Biochemist: The target is a bacterial plasmid stabilization protein: MKKVIFLPQAEQEMNQAAIFYDKHRQGLGREFLSMIKKGTDAISINPISYPIQRNGIRRILVGRFPYGIMYCDEEEQIVVIAVMHLHRAPDYWIHRVSEQASEYR

The starting antibody Fv, with heavy (HC) and light (LC) chains each numbered sequentially, is: VH: EVQLVESGGGLVKPGGSLKLSCTASGFTFRKYNMSWVRQTPEKRLEWVAFISAKGDLTYYPDTVKGRFTISRDNAENTLYLQMSSLKSEDTAIYYCARLRKSVFDYWGLGTTLTVSS VL: DIQMTQSPSSLSASLGGRVTITCKASQDIGKFVAWYQHKPGKGPRLLIHYADKLHPGIPSRFSGSGSGRDYSFSISNLEPEDVATYYCLQYFGPLSFGAGTKLELK

Predicted complex (target, then binder):
């Protein structure tokens, strides 16, 4: 079971989305964060179960919300690159990709 | 000491092609994502190409997509920019830049491309 | 995409003085802002990242601040070597720069 870390930009996206949903309906942001937690737990257990979008960058969908978790499965850790609204450009996060990409992925 | 040295700039007619090179030293080149950034005559800075450390991921903004190709040779510590279908608005100083944690932490001195009839 | 509106486009200040340059983002960018110094014939130089973190080797008279959409960059105790053009960069989304600010000494 690999540890999951968030890039600062991905954490910001997650927090912004949670704030947005709380403004829409009280408690909805907490529900969103609960679904993020479920996604990261699933990735931690089996990081290769979810589809590759581009060259080793994978996506798991966030249940009931129009978001995906974009991540890279590295040798020592799993790195969440983006918490992405699915209607955004599919590779707006490309500049965030780790400089030390694992050759085992 | 990190050094990035660009070369290959010059004068080209519209519709022409040119390949820029950037030689890197003072760091382990293969471990870093790299980019080309240009400065226009109006002094605006524009991100024009990205390549991952292994060379397996690239990105281009719409202004150059389909005309520019970034590549790298990690054995020769060299970054390239192949430019084709050049337009007058591609006139700029082109910088090779190293990325670290999503920011450009080192830049070269630049090489000048002029596209003019 | 994210636009950075930088102002002023130019400014003039006295030796030993203080200047402030601003960048406003088209959306909340979470402090993912860097500031660069650019002199003719040289490559840009990274001064500040993450809105307010001084890059190693940069003098402490350079500073940055801001959050959300609004960011500022300041130089105190201006020196002749500070004559340059300054740019903000956002790196929350696809990389984009402010239009630049040309600093001159009186």
């Amino acid at each position: 079971m690999k540890k999951v870390i968030f890039l600062p930009q991905a954490e910001q996206e997650m927090n912004q989305a949670a704030i947005f949903y709380d403004k829409h309906r009280q408690g909805l942001g907490r529900e969103f964060l609960s679904m993020i937690k479920k996604g990261t737990d699933a990735i931690s257990i089996n990081p290769i179960s979810y589809p590759i979008q581009r060259n080793g960058i994978r996506r798991i969908l966030v249940g009931r919300f129009p978001y995906g978790i974009m991540y890279c499965d590295e040798e020592e850790q799993i790195v969440v690159i983006a918490v992405m609204h699915l209607h955004r450009a599919p590779d707006y996060w490309i500049h965030r990709v780790s400089e030390q990409a694992s050759e085992y992925r | 000491e990190v050094q990035l040295v660009e070369s290959g700039g010059g004068l080209v007619k519209p519709g022409g092609s040119l390949k820029l090179s950037c030689t890197a030293s003072g760091f382990t080149f293969r471990k870093y994502n790299m980019s080309w950034v240009r400065q226009t005559p109006e002094k605006r800075l524009e991100w024009v190409a990205f390549i991952s450390a292994k060379g397996d991921l690239t990105y281009y903004p719409d202004t150059v997509k389909g005309r520019f190709t970034i590549s790298r040779d990690n054995a020769e510590n060299t970054l390239y920019l192949q430019m084709s279908s050049l337009k007058s608005e591609d006139t700029a100083i082109y910088y090779c830049a190293r990325l670290r944690k999503s920011v450009f932490d080192y830049w070269g001195l630049g090489t000048t491309l002029t596209v003019s009839s | 995409d994210i636009q950075m509106t930088q102002s002023p486009s130019s400014l003039s200040a006295s030796l030993g003085g203080r200047v402030t340059i601003t960048c406003k983002a088209s959306q909340d960018i979470g402090k993912f802002v860097a500031w660069y110094q650019h002199k003719p014939g040289k490559g840009p130089r990274l001064l500040i990242h993450y809105a307010d973190k001084l890059h190693p080797g940069i003098p402490s008279r350079f500073s940055g601040s801001g959050s959300g959409r609004d960011y500022s960059f300041s130089i105190s105790n201006l020196e002749p070597e500070d004559v340059a053009t300054y740019y903000c960069l956002q790196y929350f989304g696809p990389l984009s720069f402010g239009a630049g600010t040309k600093l001159e000494l009186k």

Structural biologist: All structures and binding changes here are computed, and none is confirmed by measurement.

Biochemist: In CDR-H2, HC D56 rests against target N55 and hydrogen-bonds to it through the backbone. Judge HC D56S: does binding drop?

Structural biologist: Yes, predicted binding drops sharply. No reliable pose emerges, so the cause is unclear, though aspartate's shape or charge may help seat the loop.

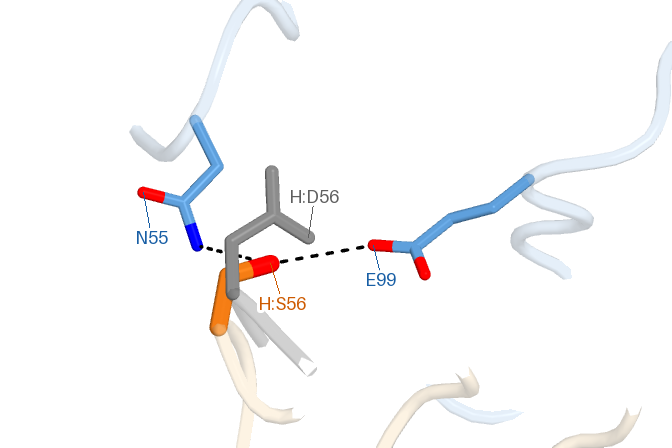
HC D56S beside target N55 and E99, with the old side chain gray, the new one orange and target residues blue. Here and below, any dashes link polar atoms that lie close in one sampled model; some don't hold up in repeat predictions, and the text doesn't count them.

Biochemist: LC L95, in CDR-L3, touches target H95. Would you keep LC L95Q or drop it?

Structural biologist: Either way; predicted binding barely shifts, so the starting design stays. Glutamine still reaches target H95, suggesting that a flexible polar side chain can substitute.

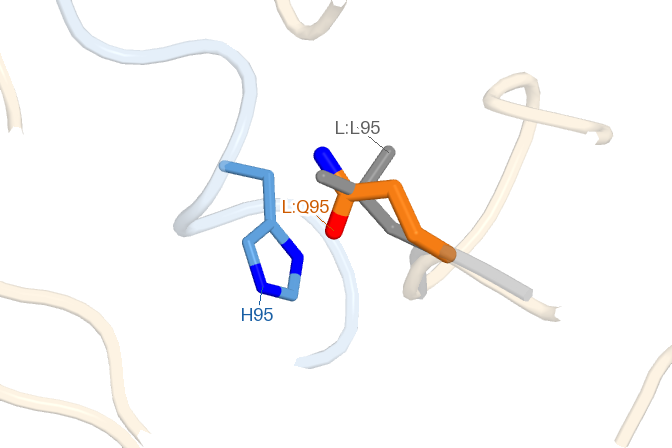
LC L95Q beside target H95.

Biochemist: LC F32, in CDR-L1, lies against target P8 and Q9. What happens with LC F32L?

Structural biologist: Predicted binding improves, making this the current lead. Leucine keeps those contacts. Hydrogen bonds form from LC D28 to target Q12 and from the LC Y91 backbone to target Q9, while some to target R54 and H95 disappear. The smaller side chain may let the light chain settle against this helix.

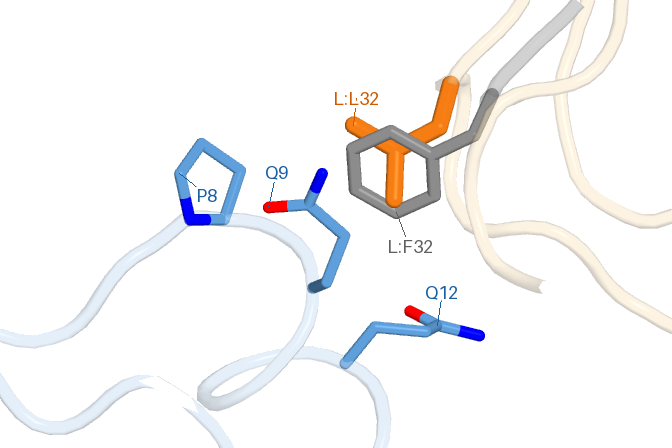
LC F32L beside target P8, Q9 and Q12.

Biochemist: HC Y32, in CDR-H1, contacts target E99. If the current lead acquires HC Y32L, which way would binding move?

Structural biologist: Probably nowhere; the prediction stays about flat and the lead stands. Leucine also meets target E99, so the ring seems dispensable.

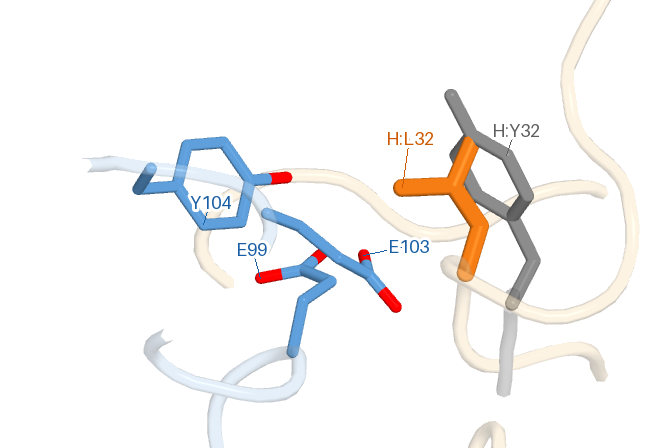
HC Y32L near target E99, E103 and Y104.

Biochemist: Besides that tyrosine, HC S102 in CDR-H3 hydrogen-bonds to target Q9. Judge HC Y32R + HC S102I: does binding drop?

Structural biologist: Yes, steeply in the prediction. Arginine hardly reaches target E99, and isoleucine trades the hydrogen bond for contact with target R96. Losing the hydroxyl may hurt, but the pair leaves the blame unresolved.

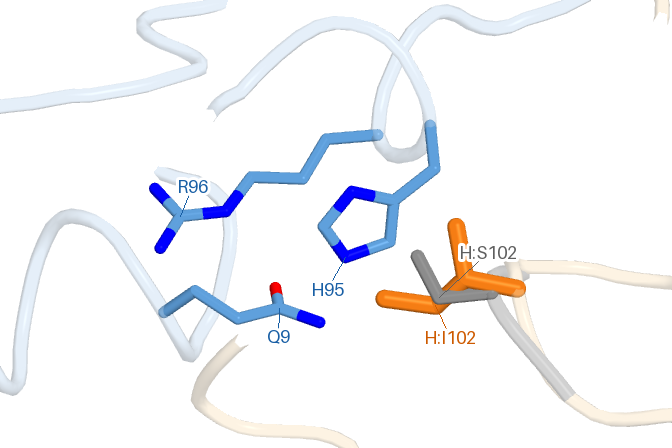
HC S102I beside target Q9, H95 and R96.

Biochemist: Back to LC L95, against target H95. Would you keep LC L95A?

Structural biologist: Drop it; predicted binding suffers. Alanine makes no lasting contact, and framework residue HC W47 also loses target H95, although LC P94 now touches it. Alanine is probably too short to fill the space.

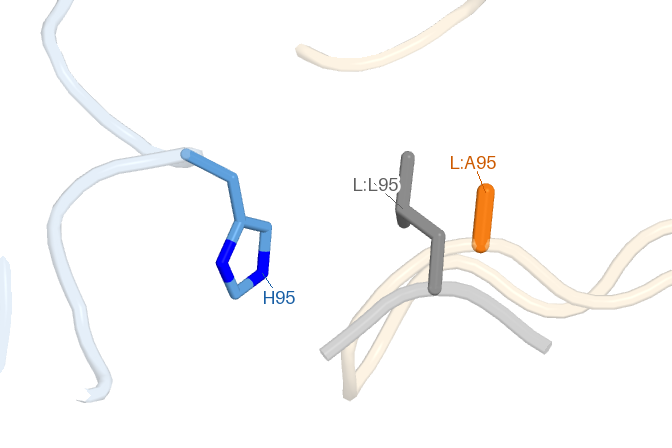
LC L95A beside target H95.

Biochemist: In CDR-L3, the LC Y91 backbone bonds to target Q9. LC F92 touches target Q9, Q12 and E13, with a backbone bond to R96. What happens with LC Y91N + LC F92L?

Structural biologist: Predicted binding improves, and this becomes the current lead. Both backbone bonds survive, though leucine gives up target E13. LC N91 and HC S102 gain backbone-mediated bonds to target H95, and LC D28 shifts its backbone bond from target Q16 to Q12. Less bulk may allow a closer fit, but neither mutation can be credited alone.

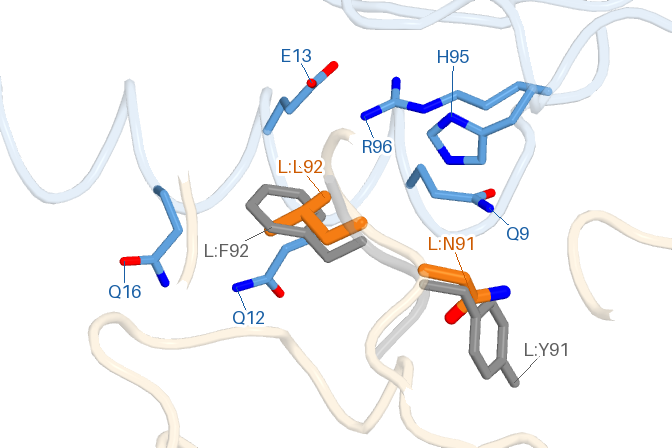
LC Y91N + LC F92L beside target Q9, Q12, H95 and R96.

Biochemist: In the same loop, LC P94 touches target Y92. Where would LC P94Y move binding?

Structural biologist: Upward, the prediction says, so it joins the current lead. Tyrosine spans target A89, D91 and Y92 and hydrogen-bonds to D91. HC S102 gains a further bond to target H95 as LC N91 loses its own. The ring probably covers surface beyond proline's reach, with a polar tip suited to aspartate.

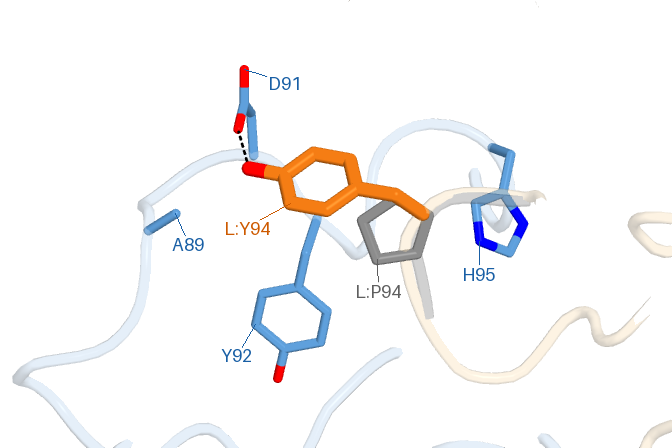
LC P94Y beside target A89, D91, Y92 and H95.

Biochemist: LC Y94 holds that patch, while HC N33 in CDR-H1 bonds to the target V97 backbone. Judge HC N33D + LC Y94F: does binding drop?

Structural biologist: Yes, predicted binding falls heavily, with no dependable pose. Both mutations remove a hydrogen-bond donor, and aspartate puts negative charge near target E99. Either could be responsible.

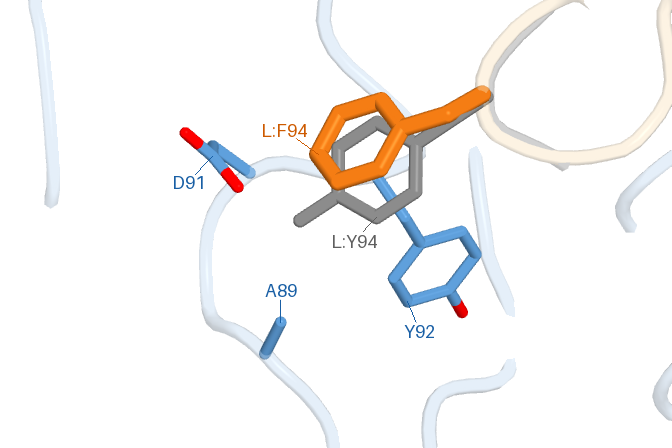
LC Y94F laid onto the earlier design's pose, beside target A89, D91 and Y92.

Biochemist: HC S102 now hydrogen-bonds to target Q9 and to both the side chain and backbone of target H95. Keep or drop HC S102G?

Structural biologist: Drop it; predicted binding weakens. Glycine only grazes the target, and LC G93 loses its backbone bond to target H95, although LC N91 regains one. The serine hydroxyl apparently helps tie this region together.

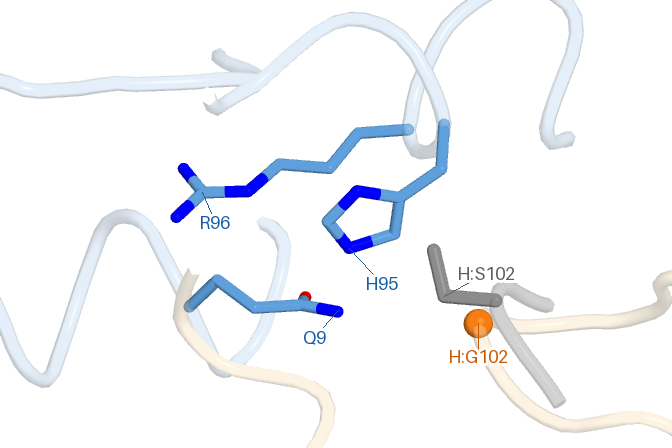
HC S102G beside target Q9, H95 and R96.

Biochemist: LC L95 still meets target H95. What happens with LC L95H?

Structural biologist: Binding probably deteriorates, so the lead stands. The new histidine touches target H95, as does HC Y59, but HC W47 loses that contact, as it does with alanine. A rigid ring may fit less well than leucine or glutamine.

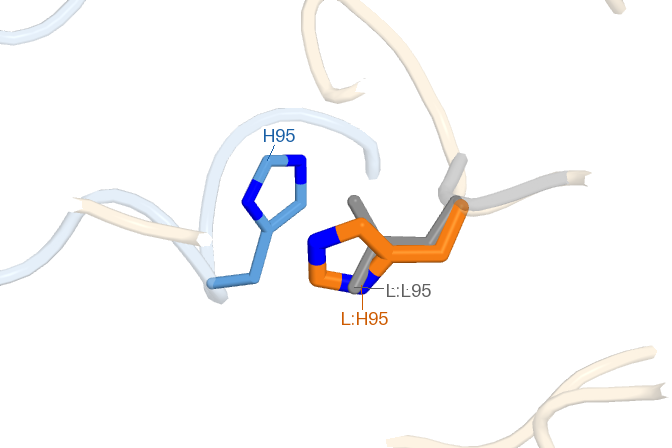
LC L95H beside target H95.

Biochemist: LC G30, in CDR-L1, just brushes target Q12. Which way would LC G30T move binding?

Structural biologist: Far downward, by prediction. Threonine contacts and hydrogen-bonds to target Q12, but LC D28 loses a hydrogen bond to it and LC L32 loses touch with it. The added side chain seems to displace better interactions.

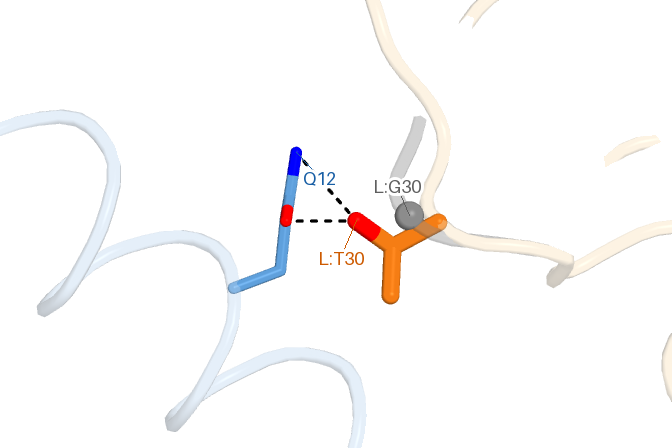
LC G30T beside target Q12.

Biochemist: HC Y32 now only skims target E99, as LC G30 does target Q12. Judge HC Y32H + LC G30S: does binding drop?

Structural biologist: Yes, predicted binding declines. Histidine remains marginal. Serine bonds to target Q12, but LC L32 again loses that residue and LC D28 loses target Q16. The resemblance to threonine points toward serine, without isolating it.

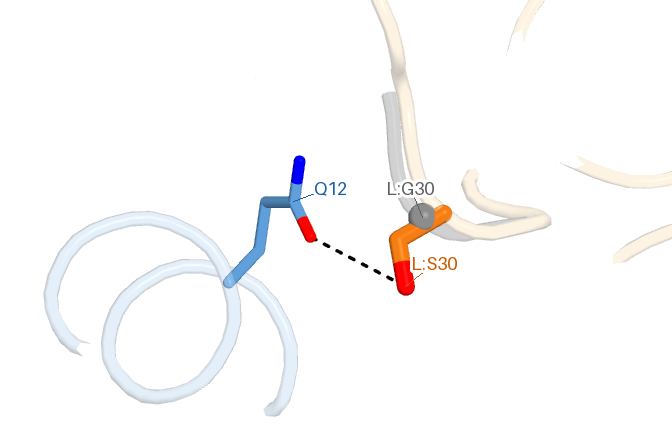
LC G30S beside target Q12.

Biochemist: Return to HC S102, bonded to target Q9 and H95. Would you keep HC S102N?

Structural biologist: Drop it; predicted binding suffers badly. Asparagine touches target H95 but makes none of serine's hydrogen bonds, and LC G93 again loses its own. Polarity alone seems insufficient; the site probably needs a short hydroxyl's geometry.

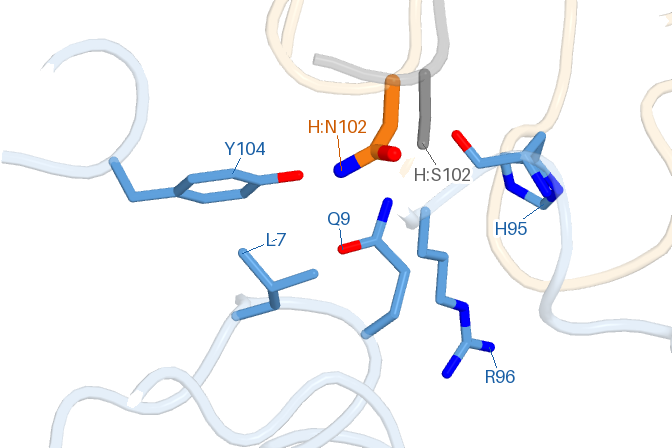
HC S102N beside target Q9, H95 and R96.

Biochemist: HC L57, in CDR-H2, lies against target R54, N55, I94 and V97, and LC Y94 covers target A89, D91 and Y92. What happens with HC L57I + LC Y94P?

Structural biologist: Predicted binding deteriorates greatly. Isoleucine loses target R54, proline keeps only target Y92, and HC S102 loses a bond to target H95. New contacts from HC F50 and HC K101 don't compensate. Undoing the tyrosine gain probably costs something, while isoleucine's share is unknown.

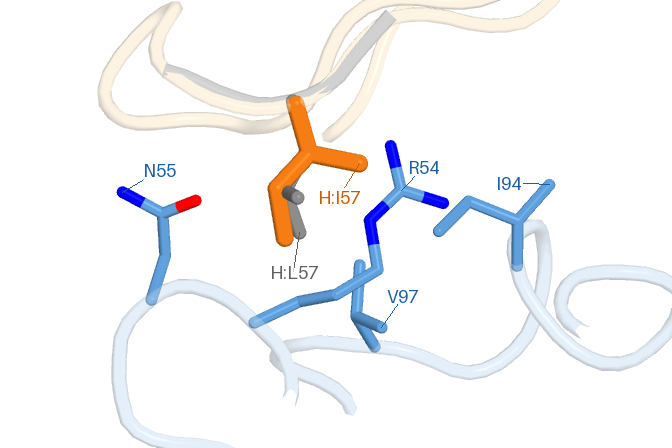
HC L57I beside target R54, N55, I94 and V97.

Biochemist: Which design comes out best?

Structural biologist: The one carrying LC F32L + LC Y91N + LC F92L + LC P94Y, predicted to bind far better than the start, with a confidently modelled interface: VH: EVQLVESGGGLVKPGGSLKLSCTASGFTFRKYNMSWVRQTPEKRLEWVAFISAKGDLTYYPDTVKGRFTISRDNAENTLYLQMSSLKSEDTAIYYCARLRKSVFDYWGLGTTLTVSS VL: DIQMTQSPSSLSASLGGRVTITCKASQDIGKLVAWYQHKPGKGPRLLIHYADKLHPGIPSRFSGSGSGRDYSFSISNLEPEDVATYYCLQNLGYLSFGAGTKLELK

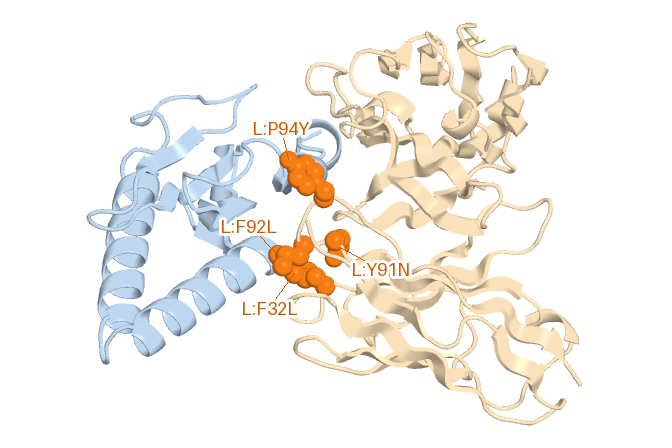
The final complex, with the target pale blue, the binder pale orange and side chains that differ from the start as orange spheres.

Biochemist: So what does this target want from a binder?

Structural biologist: Along the target helix bearing P8, Q9 and Q12, the predictions favor leucine at LC 32, the asparagine and leucine pair at LC 91 and 92, and glycine at LC 30, leaving room for LC D28. Around target H95 they favor a small hydroxyl at HC 102 and a medium, flexible side chain at LC 95, alongside HC W47 and HC F50. Tyrosine at LC 94 suits target A89, D91 and Y92. HC D56 is best retained at target N55, and more tentatively so are HC N33 and HC L57 near target V97.

The predictions argue against adding a side chain at LC 30, replacing HC S102, or putting alanine or histidine at LC 95. A new hydrogen bond seems to help little if it costs the neighbors their contacts.